Recognition of an HTH cro/C1-type domain by a helical minibinder

The site on this HTH cro/C1-type domain-containing protein posed a problem of mixed chemistry. Aromatic and aliphatic side chains lay among charged residues and loops with accessible backbone groups. A binder had to cover the nonpolar surface while leaving the polar groups either solvated or paired.

Target sequence: MPIAVDIDVMLARRKMSVGELADRVGITPANLAVLKNGRAKAVRFATLAALCEVLDCQPGDLLRWEAEGVVEEDDTPRAGMNASGTAGP

Starting binder, 76 residues: SPPGSMTFNELLEVVVRSENAKDFFEEIIRRAGSKRKARKLRRLYREMLREARREGLGSDEIMISYLPKIVLIMNQ

All structures and statements about binding below came from computation, and none from experiment.

In the starting model, the binder's first helix lay against target residues including Leu48, Pro59 and Leu63, while its fourth helix ran from the target's Val43 and Arg44 to Ile3 and Trp65. Both helices also met the target's Phe45. Each variant was made from, and compared with, the template, meaning the best design up to that point.

1. D60E, in the binder's fourth helix, gave a predicted loss. Asp60 had rested against the target's Phe45, whereas the glutamate variant could not be placed reliably on the target. Because the charge was conserved, the result suggested that the length or geometry of the side chain mattered here. The starting design remained the template.

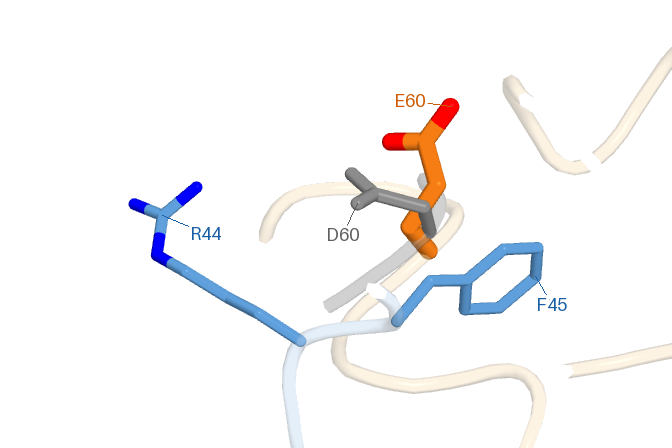
D60E is shown with the old side chain in gray, the new one in orange, and the target's Arg44 and Phe45 in blue. In every panel, a dashed line is a polar contact in that particular model; the text counts only contacts that most of the models share.

2. With F8E, in the first helix, the modelled interface deteriorated sharply. The phenyl ring had lain among the target's Ile3, Leu63, Arg64 and Trp65, and no dependable binding mode emerged without it. A carboxylate is costly to desolvate and was probably a poor occupant of this largely nonpolar patch, even with an arginine nearby.

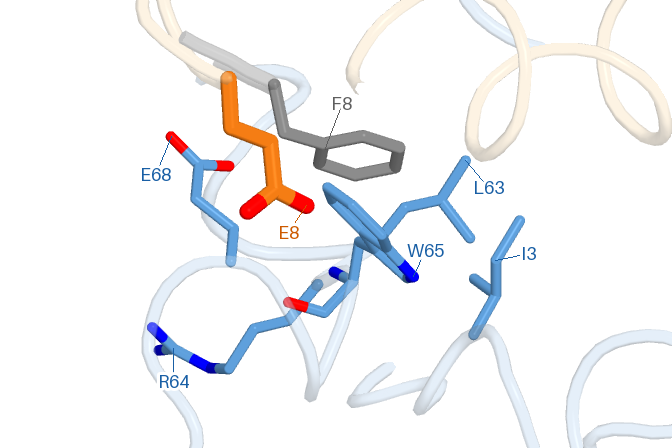
F8E is shown with target residues Ile3, Leu63, Arg64 and Trp65.

3. G58A, in the loop before the fourth helix, produced a large predicted gain. Glycine had made no consistent contact, but alanine reached the target's Arg44. In the new model, the binder's Glu61 also touched target Ala42, and its Asp60 formed a salt bridge with Arg44 and a hydrogen bond to the backbone of target Phae45. The methyl group may have both added packing and restrained a flexible loop. This variant became the template.

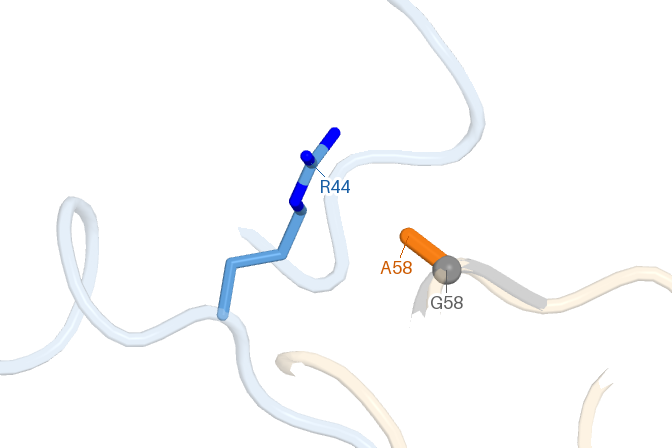
G58A is shown beside the target's Arg44.

4. D60G/E61K, at adjacent positions in the fourth helix, brought a large predicted loss. Asp60 had engaged the target's Arg44 and Phe45, while Glu61 had lain along target Ala42, Val43 and Arg44, sharing a main-chain hydrogen bond with Val43. The variant had no well-defined placement. Removing two acids and adding a lysine beside an arginine was plausibly unfavorable, and glycine may have loosened the helix, but the effects could not be separated.

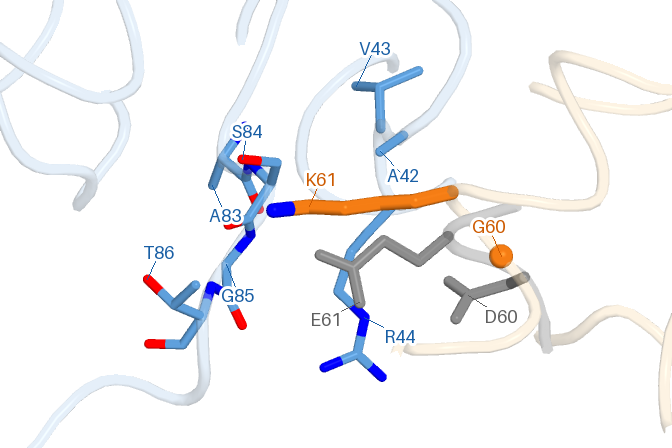
D60G and E61K appear with target residues including Ala42, Val43 and Arg44.

5. The modelled interface improved greatly with N9R/K22E. In the first helix, Asn9 had hydrogen-bonded to the target's Asp75. Arg9 instead lay against target Gly60, hydrogen-bonded to its backbone and formed a salt bridge with target Asp61. The binder's Phe8 also acquired a backbone hydrogen bond to target Glu68. Position 22, in the second helix, had no stable contact before or after. Arginine was thus the likelier contributor, although it was never tested alone. Both changes entered the template.

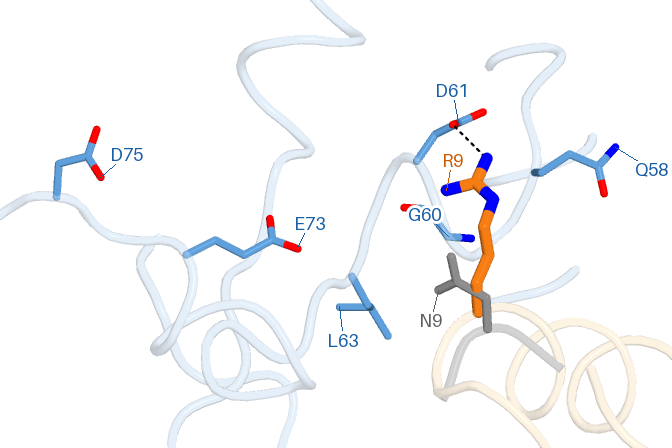
N9R is shown with the target's Gly60, Asp61 and Asp75.

6. A21S/D60S led to a large predicted loss. Position 21, in the second helix, only grazed the target's Phe45 as either residue. Ser60 still met that ring but lacked the aspartate's hydrogen bond to its backbone and the salt bridge to target Arg44. The arginine paired with the binder's Glu61 instead and lost contact with binder Ala58. The contacts implicated position 60, though a cost from A21S could not be excluded.

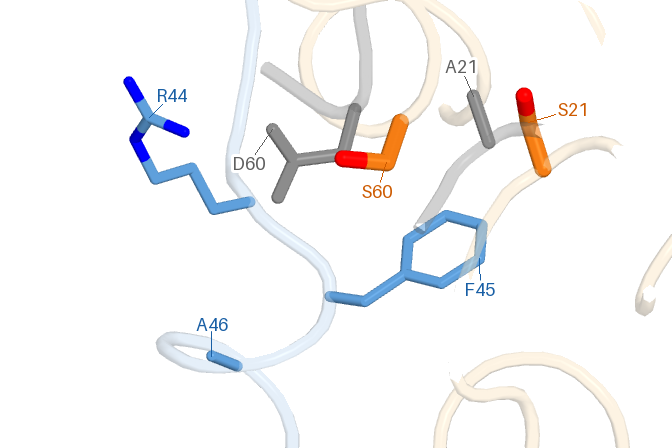
A21S and D60S appear with the target's Arg44, Phe45 and Ala46.

7. I64L, in the fourth helix, left the modelled interface essentially unchanged in quality. Isoleucine had contacted the target's Ala40, Val43 and Leu63, whereas leucine kept Val43 and reached target Ile3. Contacts from binder Ala58 to target Arg44 and from binder Glu61 to target Ala42 lapsed. The site apparently accepted either aliphatic isomer, and the template kept Ile64.

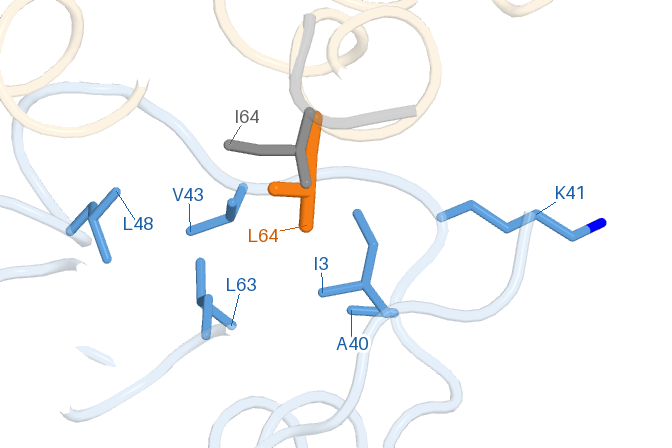
I64L is shown among the target's Ile3, Ala40, Val43 and Leu63.

8. A large predicted loss followed N20F/F24I. The loop residue Asn20 had only brushed the target's Phe45, while Phe24, in the second helix, had packed against it. The variant's position on the target was uncertain. Loss of an aromatic partner for Phe45, crowding by the new ring, or a disturbed binder fold could each have contributed.

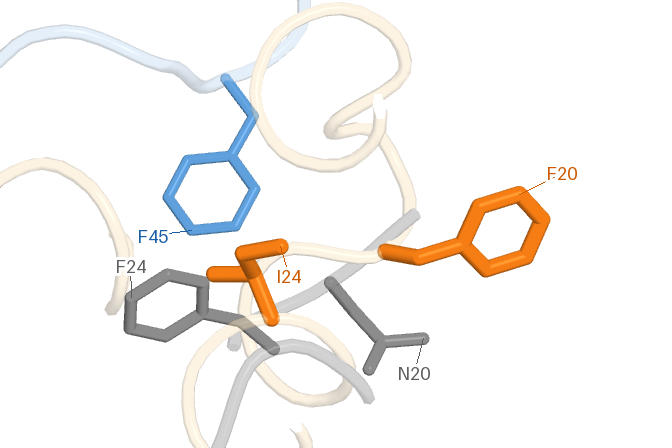
N20F and F24I appear with the target's Phe45.

9. F8I caused the modelled interface to deteriorate severely. Phe8 had spanned the target's Ile3, Leu63, Arg64 and Trp65 and made a backbone hydrogen bond to target Glu68, but isoleucine yielded no trustworthy complex. Taken with F8E, this suggested that nonpolar character alone was insufficient and that the patch favored the reach and flat face of a ring.

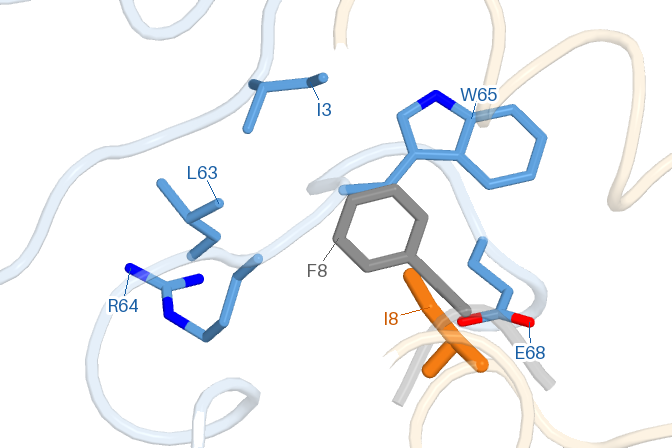
F8I is shown with the target's Ile3, Leu63, Arg64, Trp65 and Glu68.

10. For D60T/P68R, both in the fourth helix, the predicted loss was large. The pair removed the carboxylate that had bridged to the target's Arg44 and the proline that had rested on target Ile3 and Trp65. No reliable arrangement was found. A long, charged residue may have suited that nonpolar surface poorly, but replacing Asp60 offered an equally plausible explanation.

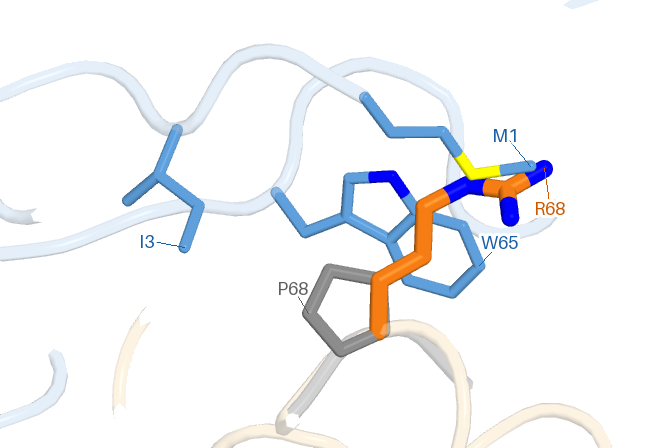
P68R is shown with the target's Met1, Ile3 and Trp65.

11. F8I/A21Y resulted in a large predicted loss. It replaced the ring lying against the target's Leu63 and Trp65 and put a tyrosine where alanine had scarcely reached target Phe45. The complex could not be modelled with confidence. Since F8I alone had behaved similarly, the tyrosine evidently provided no rescue, and its own effect remained unknown.

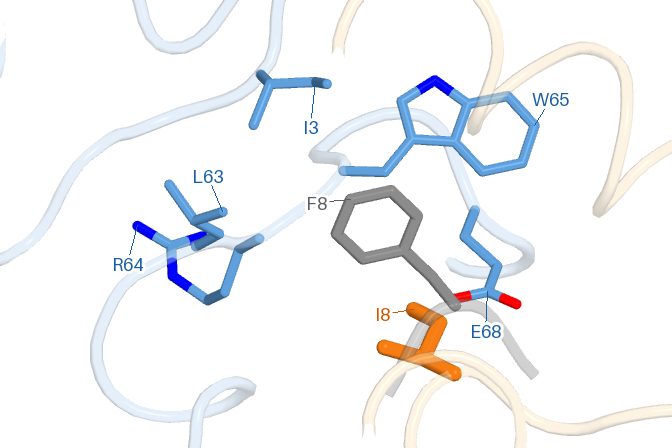
The F8I change of this pair appears with the target's Ile3, Leu63, Arg64 and Trp65.

12. S65N, in the fourth helix, gave neither a clear predicted gain nor a loss. Serine had leaned on the target's Lys41, and asparagine hydrogen-bonded to that residue's backbone. The binder's Leu57 also reached target Ala42, and its Ile64 reached target Ile3. The new hydrogen bond may merely have repaid the cost of desolvating the amide. Ser65 stayed in the template.

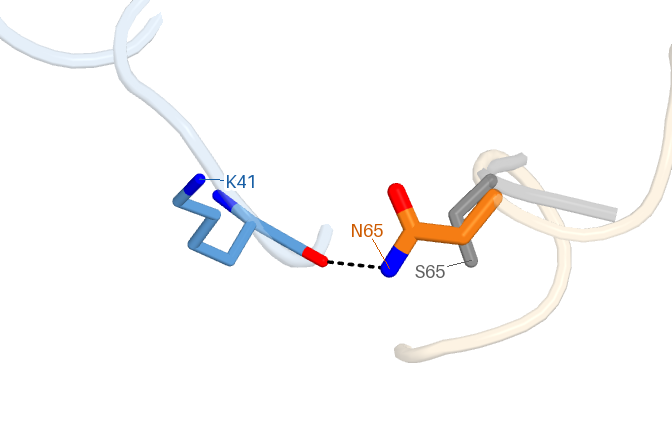
S65N is shown beside the target's Lys41.

13. With V16F, in the first helix, the modelled interface deteriorated greatly. Valine had nestled against the target's Leu48, Ala49 and Pro59, whereas the phenylalanine variant had no convincing binding mode. Both residues are hydrophobic, so the likely difficulty was size: a ring in a space suited to valine could have pushed the helix away.

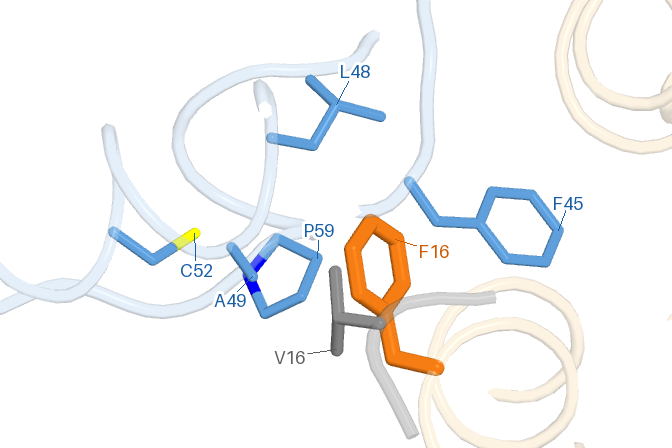
V16F appears among the target's Phe45, Leu48, Ala49, Cys52 and Pro59.

14. D60H incurred a large predicted loss. Histidine still touched the target's Arg44 and Phe45, but made neither the salt bridge nor the hydrogen bond to the backbone. Binder Ala58 also parted from Arg44, and binder Glu61 from target Ala42. This isolated change suggested that packing could not substitute for the polar interactions. A preference for a short carboxylate fitted every variant at this position, including the longer glutamate.

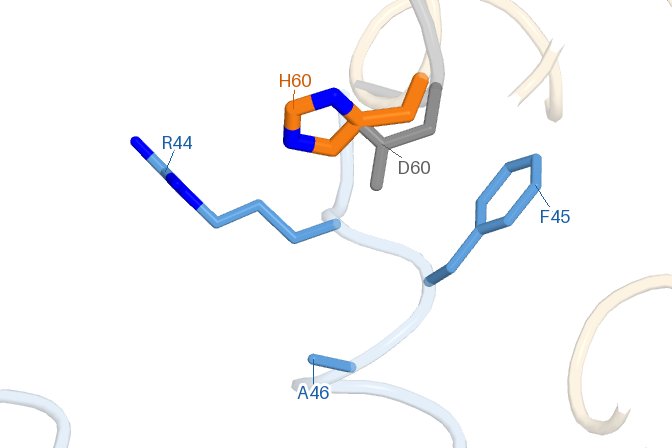
D60H is shown with the target's Arg44, Phe45 and Ala46.

15. The modelled interface deteriorated with S18W, in the loop after the first helix. Serine had sat against the target's Phe45, yet the much larger tryptophan made only glancing contact with it. The binder's Glu61 also lost touch with target Ala42. The indole probably could not fit where serine had, so the added aromatic surface went largely unused.

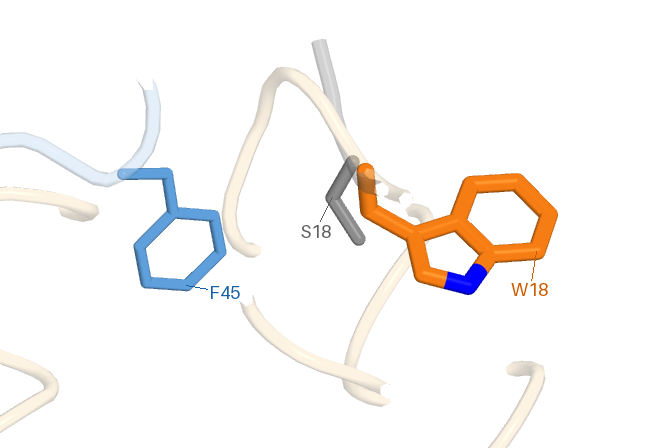
S18W appears beside the target's Phe45.

16. E13R/A58S produced a large predicted loss. In the first helix, Glu13 had hardly contacted the target's Pro59, and Arg13 formed a salt bridge with target Asp75. Ser58, however, only skimmed target Arg44, where alanine had packed. Binder Asp60 lost its salt bridge to that arginine, and binder Glu61 its contact with target Ala42. Disruption around Arg44 seemingly outweighed the new ion pair, although neither change was examined separately.

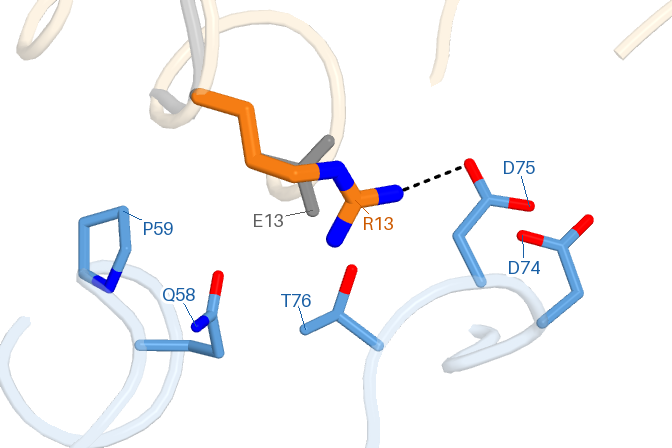
E13R is shown with target residues including Pro59, Asp74 and Asp75.

17. Under T7V/I64T, the modelled interface deteriorated steeply. The loop residue Thr7 had lightly touched the target's Glu68. Valine made no lasting contact, and binder Phe8 lost its backbone hydrogen bond to that glutamate. Thr64 still met target Val43 and hydrogen-bonded to its backbone, but gave up isoleucine's contacts with target Ala40 and Leu63. Reduced nonpolar burial was a plausible cause, given the tolerance for leucine, though T7V may have shared responsibility.

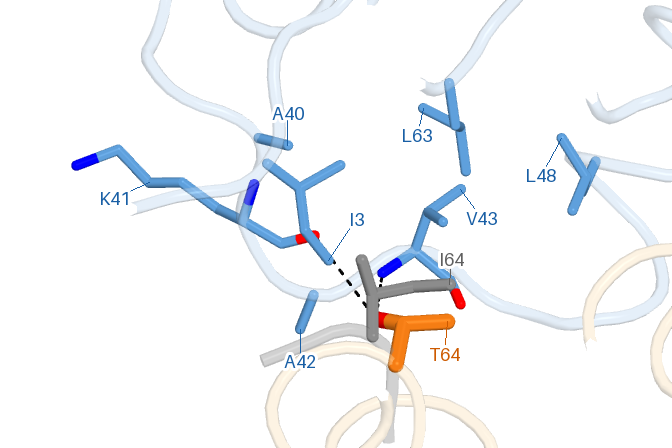
I64T appears among the target's Ala40, Val43 and Leu63.

The best design was variant 5, which carried N9R/K22E/G58A. It represented a large predicted gain over the starting binder, and its interface was modelled with confidence.

Final sequence: SPPGSMTFRELLEVVVRSENAEDFFEEIIRRAGSKRKARKLRRLYREMLREARREGLASDEIMISYLPKIVLIMNQ

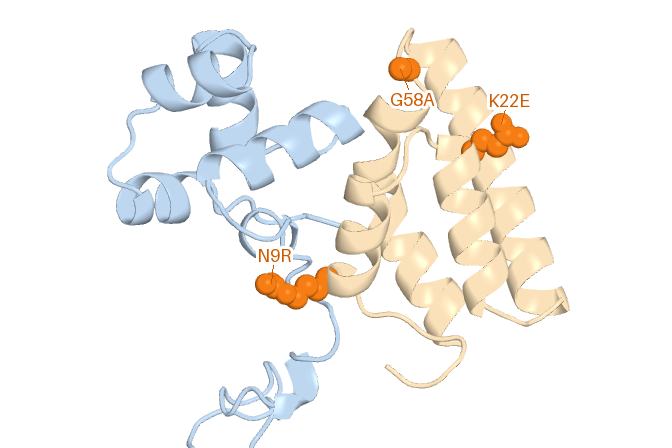
The final complex is shown with the target in pale blue, the binder in pale orange, and the side chains changed by N9R/K22E/G58A as orange spheres.

Overall, the predictions favored a closely fitted nonpolar core flanked by charge pairs. The core called for an aromatic ring at binder position 8 against target Ile3, Leu63 and Trp65, a compact hydrophobe at 16 against target Leu48, Ala49 and Pro59, and isoleucine or leucine at 64 against target Val43. The target's Phe45 was surrounded by the binder's Val15, Phe24, Met63 and the small Ser18. Binder Leu12 covered target Pro59 and Leu63, while binder Pro68, Val71 and Leu72 covered target Trp65. Of these supporting residues, only Ser18 was varied alone.

At the polar margins, the models favored alanine at binder position 58 and aspartate at 60 beside the target's Arg44, with the main chain of binder Glu61 paired to target Val43. They also favored arginine at 9 facing target Gly60 and Asp61, at least in company with K22E. They argued against replacing the binder's Phe8 or Asp60, placing bulky rings at 16 or 18, and accepting a new hydrogen bond or salt bridge at the expense of core packing or the contacts around the target's Arg44.